Q: The target is DivK, a cell division response regulator from Alphaproteobacteria: MRKIVLVEDNEINAKLIRDFLKFKGYDVIIVTSGLDAKEIVLKELPKLILMDIQLFGMSGIEAAKSIKEDPILKNIPIIAVSAFSKEKLEEKDLSEFFIDYVEKPIDFQSFGLKIEKFMV

The starting design is an 85-residue minibinder: MKKSKSKTLNIEVDGKKLMVAIFGETDGEDVSGVFIAIYLLDKNGNVLSIESFDEDDPLAKAVKKFLNLSDEELKKIIEEELKKQ

In silico complex, binder last:
């Protein structure tokens, strides 16, 4: 199964990312709230989670932590998606919850390569 | 083995500033697939909207056919295709 859960509350960004991933042949489930993320991930059991760090209501970091604390879900890789630069993300020491990161606006070549790495 | 290429073209059509992001997949010398996103920008460069185009869209077909041309020639083809709408 080539399933990805995308946690993103911005409709424009969510549509763009899903459209690209669909072009690459992946099935994408969009979750618009960090509060719903763990429940949907448990239901869908994706191979990969894409998590926008800045979600209204609950931060993407908190959602990722909640998922990583679950013994069923903790091994599912989570890639952070952020408008922050690589340097700022590394300063925050996010490696505890995220295996990689993607900066917005999306560079489709590098993004596609990162996704392929986890979807084999 | 498939390889990928990305291009970003800045185009102005009918007074609208567009950033056209093109992702191409190749198999050898042949272009096997193209994904296009067009960002509509305001005067300050902020993104107002984004539209994506899959392989069934006339724009994507035109870009796929002409992807190997110079950026200048490709911009002109994209401009012409967008004006048909």
């Amino acid at each position: 199964m080539r399933k990805i859960v995308l946690v993103e509350d911005n409709e424009i960004n969510a549509k763009l990312i899903r459209d690209f991933l669909k072009f690459k042949g992946y099935d994408v489930i969009i979750v618009t709230s960090g509060l719903d993320a763990k429940e949907i991930v448990l239901k869908e059991l994706p191979k990969l989670i894409l998590m926008d760090i800045q979600l209204f209501g609950m931060s993407g970091i908190e959602a990722a932590k909640s998922i990583k604390e679950d013994p069923i879900l903790k091994n599912i890789p989570i890639i952070a998606v952020s408008a922050f630069s690589k340097e700022k993300l590394e300063e925050k020491d996010l490696s505890e919850f995220f295996i990689d990161y993607v900066e917005k606006p999306i560079d489709f070549q590098s993004f596609g390569l990162k996704i392929e790495k986890f979807m084999v | 083995m498939k390889k990928s290429k990305s291009k970003t073209l800045n185009i102005e059509v009918d007074g609208k500033k567009l950033m056209v992001a093109i992702f191409g997949e190749t198999d050898g010398e042949d272009v096997s697939g193209v994904f296009i996103a067009i960002y509509l920008l305001d005067k300050n460069g902020n993104v107002l909207s984004i539209e994506s185009f899959d392989e069934d869209d006339p724009l994507a077909k035109a870009v796929k056919k002409f992807l190997n041309l110079s950026d200048e020639e490709l911009k002109k083809i994209i401009e012409e295709e967008l004006k048909k709408q």

Where do the two meet?

A: The binder lays its strands across a mostly helical face of DivK. There the target offers hydrophobic I12, L16, F20, F23 and F108, charged D19, K24 and E116, and a loop from P105 to D107 leading toward Q109. Every structure and effect on binding described here is computed, not measured. Each candidate is built on and compared with the baseline, the best design so far.

Q: Binder M19, on the second strand, has no steady contact with the target. Is M19R a predicted gain, loss, or wash?

A: A wash. Arginine finds no lasting partner either, so its charge probably has little to act on. The starting design remains the baseline.

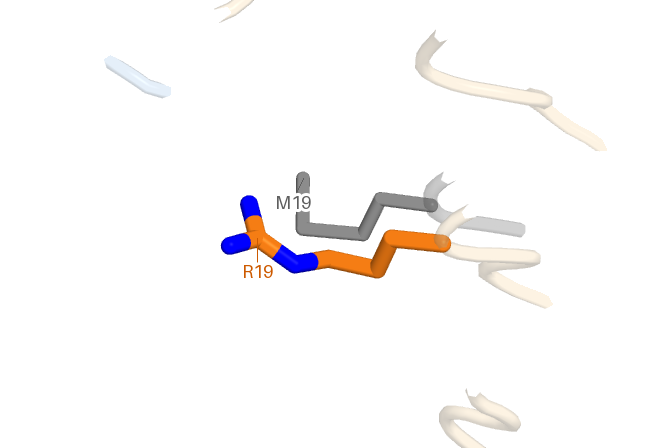
M19R, with no target residue near enough to draw; in close-ups, old side chains are gray, new ones orange and target residues blue. These views use one predicted model apiece and draw its polar contacts as dashes; the text counts only contacts that most of the models share.

Q: Binder V34, in a loop, grazes target F23, while F35 on the third strand lies against target L16, D19, F20, F23 and F108. With V34L and F35K, does predicted binding go up, down, or stay flat?

A: Down sharply, and the binder has no reliable placement. Lysine in so hydrophobic a patch is the likelier cause, though the changes aren't separated. Neither is kept.

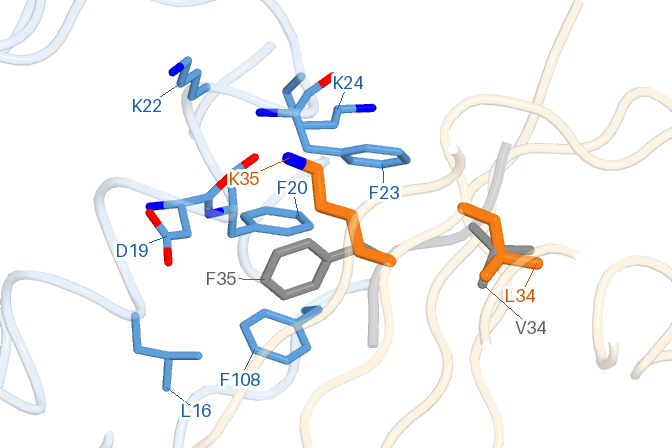
F35K and V34L laid onto the earlier design's pose, with target L16, D19, F20, K22, F23, K24 and F108.

Q: Binder I50, on the fourth strand, rests against target I12 and L16. Briefly, I50E and predicted binding?

A: It impairs it badly, leaving the binding position uncertain. Two aliphatic side chains probably offer a carboxylate nothing in return for the water it must shed. I50 stays.

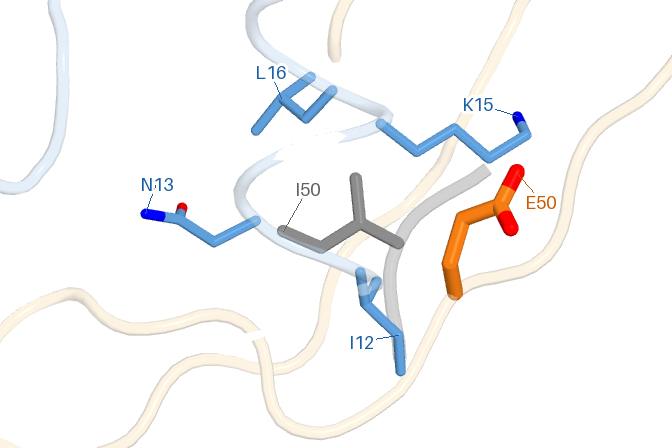
I50E beside target I12, N13, K15 and L16.

Q: Next, F35M replaces the binder's ring amid target L16, F20, F23 and F108, and L48P replaces a fourth-strand leucine that brushes target I12. Gain, loss, or wash in the prediction?

A: A loss, with no dependable pose, so both are dropped. Methionine is hydrophobic but may fill the space less well than a ring, and proline can disrupt a strand's backbone hydrogen bonds. Either could be responsible.

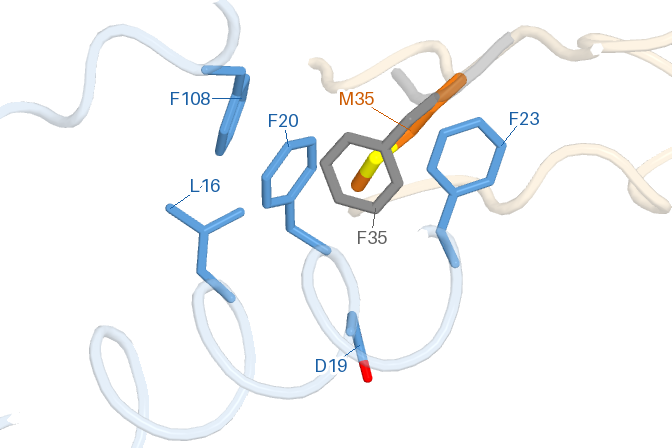
F35M laid onto the earlier design's pose, with target L16, D19, F20, F23 and F108.

Q: Binder E25, on the second strand, forms a salt bridge with target K24 but also sits near the like-charged target E116. Is E25W predicted up, down, or flat?

A: Far down, and the complex can't be modelled with confidence. Tryptophan removes both the attraction and the repulsion, so the bridge may be worth more than the repulsion costs, though bulk could also hurt. E25 stays.

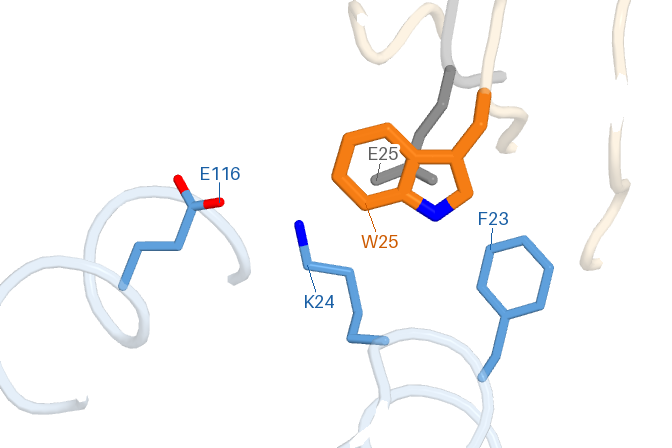
E25W near target F23, K24 and E116.

Q: E25M also replaces the partner of target K24, and comes with G33Y, at a binder loop glycine that just reaches target F23. What is the expected effect?

A: It impairs binding severely, with no clear docking position. The missing salt bridge is again a plausible cause, but the loop may also need glycine's small size or flexibility. The baseline holds.

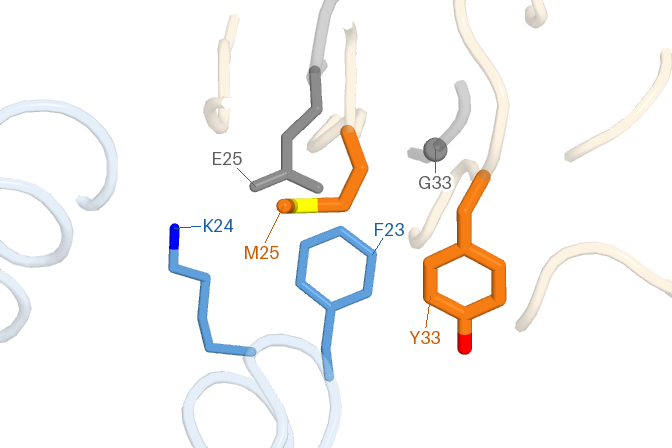
E25M and G33Y near target F23 and K24.

Q: Binder S52, on the fourth strand, sits against target D19 and hydrogen-bonds to it. Loop residue D57 has no regular target contact. Are S52A and D57S a predicted gain, loss, or wash?

A: A loss, and the pose becomes uncertain. Alanine lacks the hydroxyl that suits a carboxylate, which may explain it, although D57S could contribute by altering its loop. Neither carries forward.

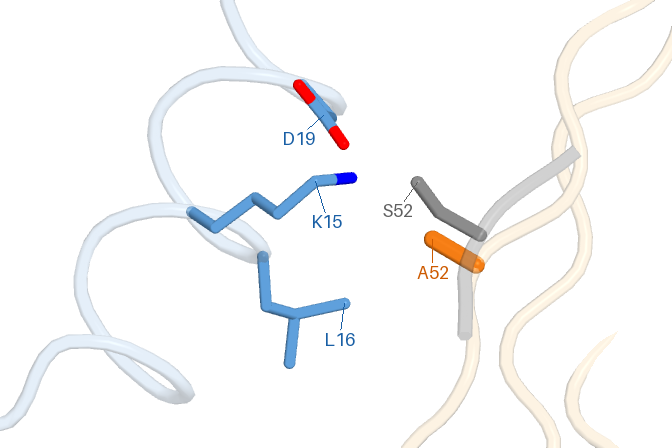
S52A beside target K15, L16 and D19.

Q: Binder S6, on the first strand, lightly touches target D107 and Q109, and F35 sits in the target's hydrophobic patch. With S6R and F35T, is the prediction up, down, or flat?

A: Steeply down, with no trustworthy placement. Small, polar threonine would probably leave much of the patch uncovered, while arginine's share is unknown. Both are discarded.

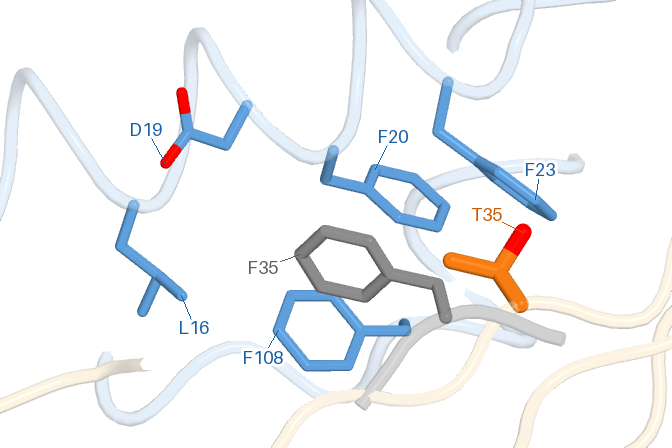
F35T laid onto the earlier design's pose, with target L16, D19, F20, F23 and F108.

Q: Binder D54 and L69 both lie in loops, without steady target contacts. Briefly, D54Y with L69K and predicted binding?

A: The pair improves it and becomes the baseline. Y54 settles against target D19 and F23, while K69 stays out of contact, and binder S52 loses its packing against D19. The tyrosine plausibly helps by extending the aromatic contact and removing a negative charge near D19, but the pair doesn't isolate it.

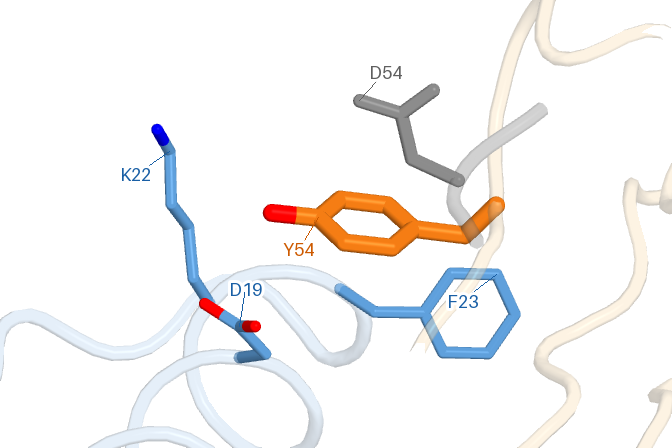
D54Y beside target D19, K22 and F23.

Q: Binder E25 now leans on target K24 as well as pairing with its charge, and F35 still covers the hydrophobic patch. E25A with F35E: predicted gain, loss, or wash?

A: A large loss, with no credible pose. Alanine gives up the salt bridge, and glutamate would put a charge among hydrophobic residues and near target D19. Either might suffice, and neither is kept.

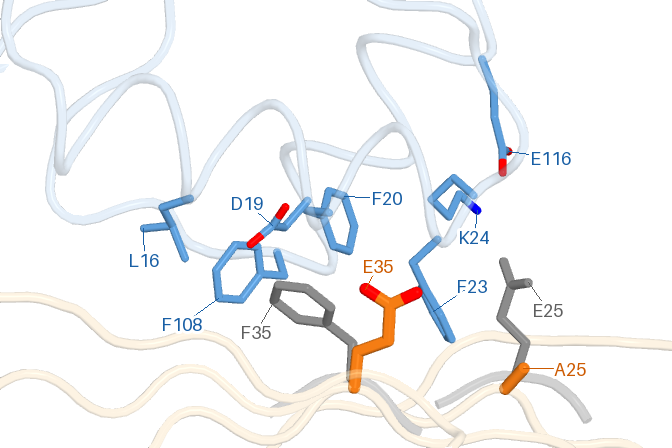
F35E and E25A laid onto the earlier design's pose, with target L16, D19, F20, F23, K24, F108 and E116.

Q: Binder S49, on the fourth strand, only skims target I12. Does S49G send predicted binding up, down, or leave it flat?

A: Flat. Glycine loses even that faint contact, which suggests the serine contributes little. The baseline is unchanged.

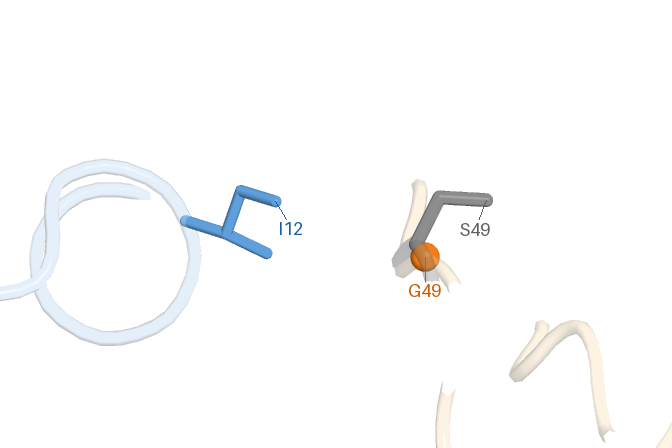
S49G near target I12.

Q: Binder A21, on the second strand, sits against target F108. What is A21Q expected to do to binding?

A: Improve it. Glutamine keeps the contact with F108 and adds hydrogen bonds to the backbone of target I106 and F108. Its length and amide apparently let it reach polar groups that a methyl cannot use. A21Q joins the baseline.

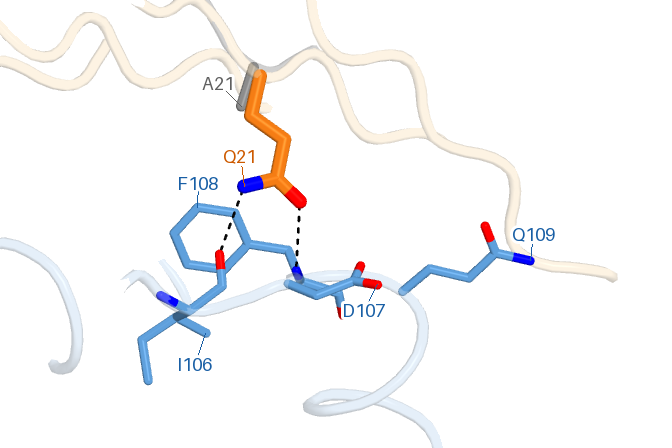
A21Q beside target I106, D107, F108 and Q109.

Q: Binder K5, on the first strand, grazes target Q109, and V34 does the same to target F23. Are K5F and V34G a computed gain, loss, or wash?

A: A large loss, so both are dropped. The new residues make the same faint contacts, but elsewhere binder Q21 loses its hydrogen bond to the target F108 backbone, and binder F23 leaves target K24. Binder S52 regains its packing against target D19. The binder may have shifted, though these contacts hardly explain so big a drop.

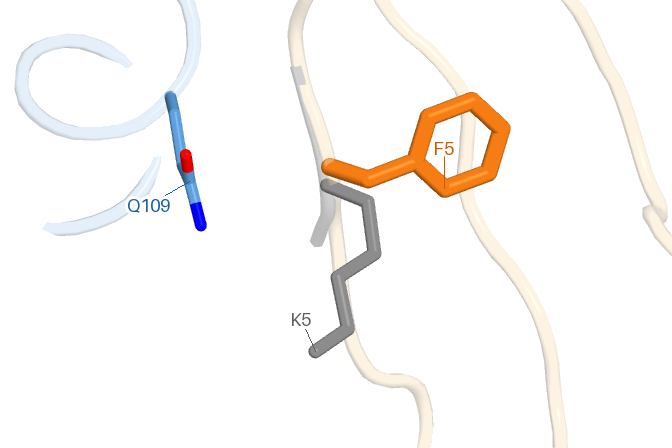
K5F near target Q109.

Q: F35V comes alone, replacing the binder's ring against target L16, D19, F20, F23 and F108. Predicted up, down, or flat?

A: Far down, with no convincing placement. Valine is hydrophobic and suits a strand, so this points to size and shape: the patch seems to need a broad ring. That fits the other replacements at this position, and F35 stays.

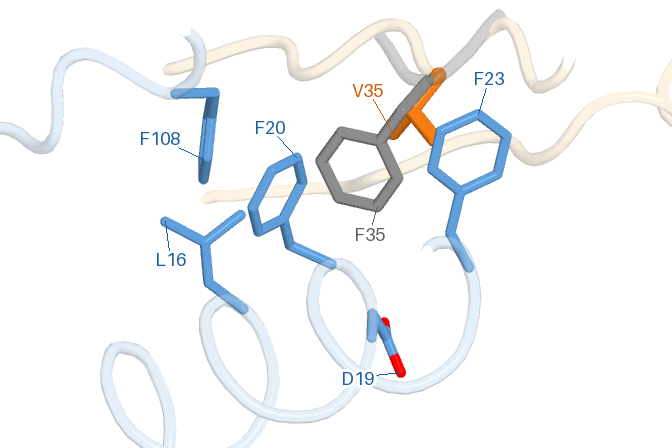
F35V laid onto the earlier design's pose, with target L16, D19, F20, F23 and F108.

Q: Binder L48 makes only glancing contact with target I12. Briefly, L48I and predicted binding?

A: No real effect. Isoleucine touches I12 just as lightly, as might be expected of a similar side chain at the rim. The baseline keeps leucine.

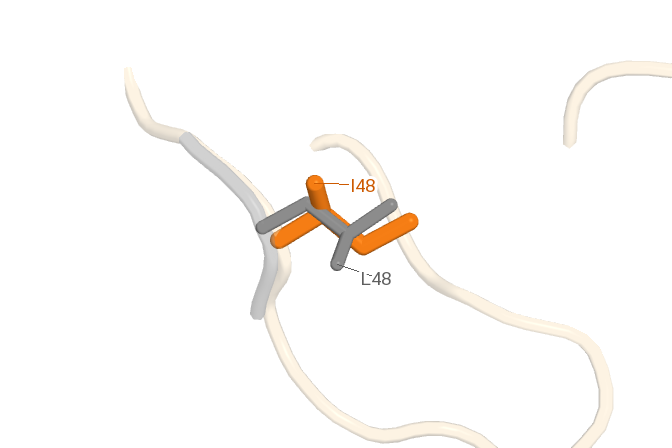
L48I, with no target residue near enough to draw.

Q: Binder Y54 lies against target D19 and F23. Is Y54F a predicted gain, loss, or wash?

A: A wash. Phenylalanine keeps both contacts and also reaches target K22. The hydroxyl seems dispensable, so any benefit at this position probably comes from the ring or the absence of aspartate. Y54 stays.

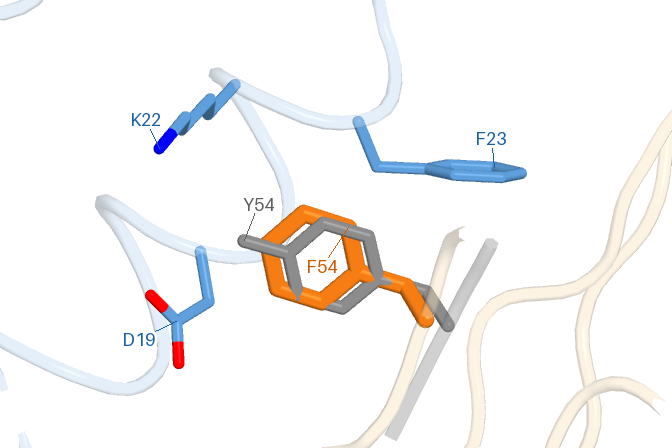
Y54F beside target D19, K22 and F23.

Q: Binder M19 still has no consistent partner on the target. With M19F, is predicted binding up, down, or flat?

A: Flat. The ring makes no steady contact either. With arginine and phenylalanine both tolerated, this position appears to matter little, and methionine remains.

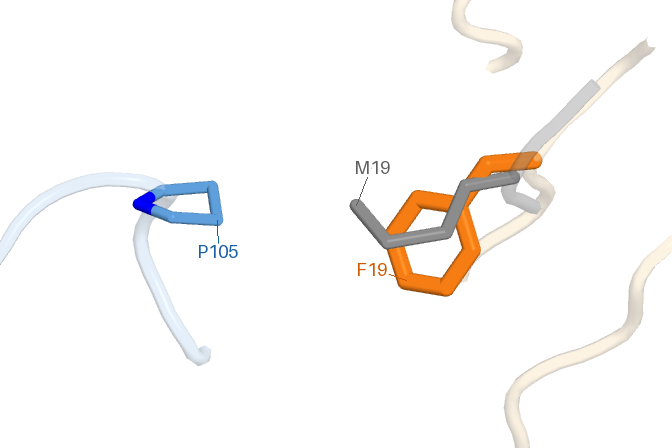
M19F near target P105.

Q: Binder Y39, on the third strand, rests on target L16 and P105. What does the prediction say about Y39W?

A: It improves binding and enters the baseline. Tryptophan retains both contacts and adds target F108. The larger ring system likely covers hydrophobic surface beyond tyrosine's reach.

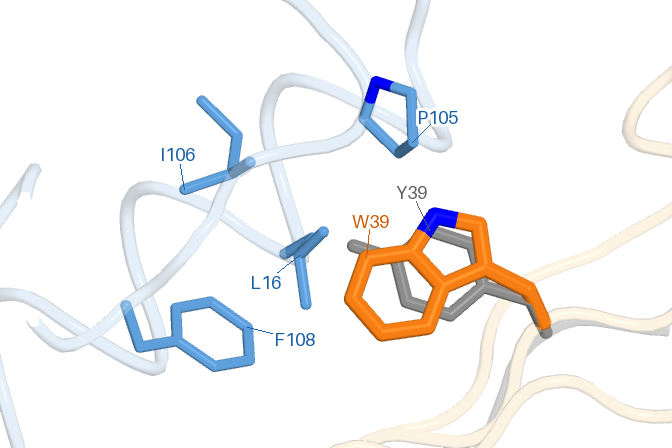
Y39W beside target L16, P105, I106 and F108.

Q: Which design is best overall?

A: The one carrying A21Q, Y39W, D54Y and L69K. It is predicted to bind far better than the start, with a confidently modelled interface. In it, binder M19 also touches target P105, and binder S6 hydrogen-bonds to target Q109.

Its sequence is: MKKSKSKTLNIEVDGKKLMVQIFGETDGEDVSGVFIAIWLLDKNGNVLSIESFYEDDPLAKAVKKFLNKSDEELKKIIEEELKKQ

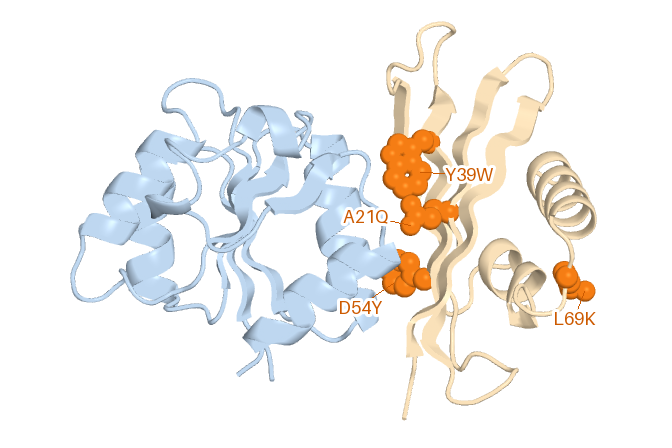
The whole final complex, with the target pale blue, the binder pale orange and side chains that differ from the start as orange spheres.

Q: So what does this target want from a binder?

A: The predictions favor broad hydrophobic cover of target L16, F20, F23 and F108. On the binder, that means phenylalanine at 35, tryptophan at 39, and an aliphatic residue such as isoleucine at 50, facing target I12 and L16. Either tyrosine or phenylalanine serves at 54, beside target D19 and F23. Binder F23 and A37 also sit against target F108, though neither is varied here.

Around that core, they favor polar groups with definite partners. Glutamine at 21 reaches the target backbone at I106 and F108, and glutamate at 25 pairs with target K24. Serine at 52 bonds to target D19, though the evidence for it comes from a paired change. The binder's first strand adds hydrogen bonds to target Q109 through S4 and S6.

The predictions argue against shrinking F35, putting charge into the hydrophobic patch, or giving up the salt bridge at E25. Binder positions 19, 48 and 49 tolerate some substitutions without benefit, but light contact is no guarantee of safety, as the predicted loss with K5F and V34G together shows.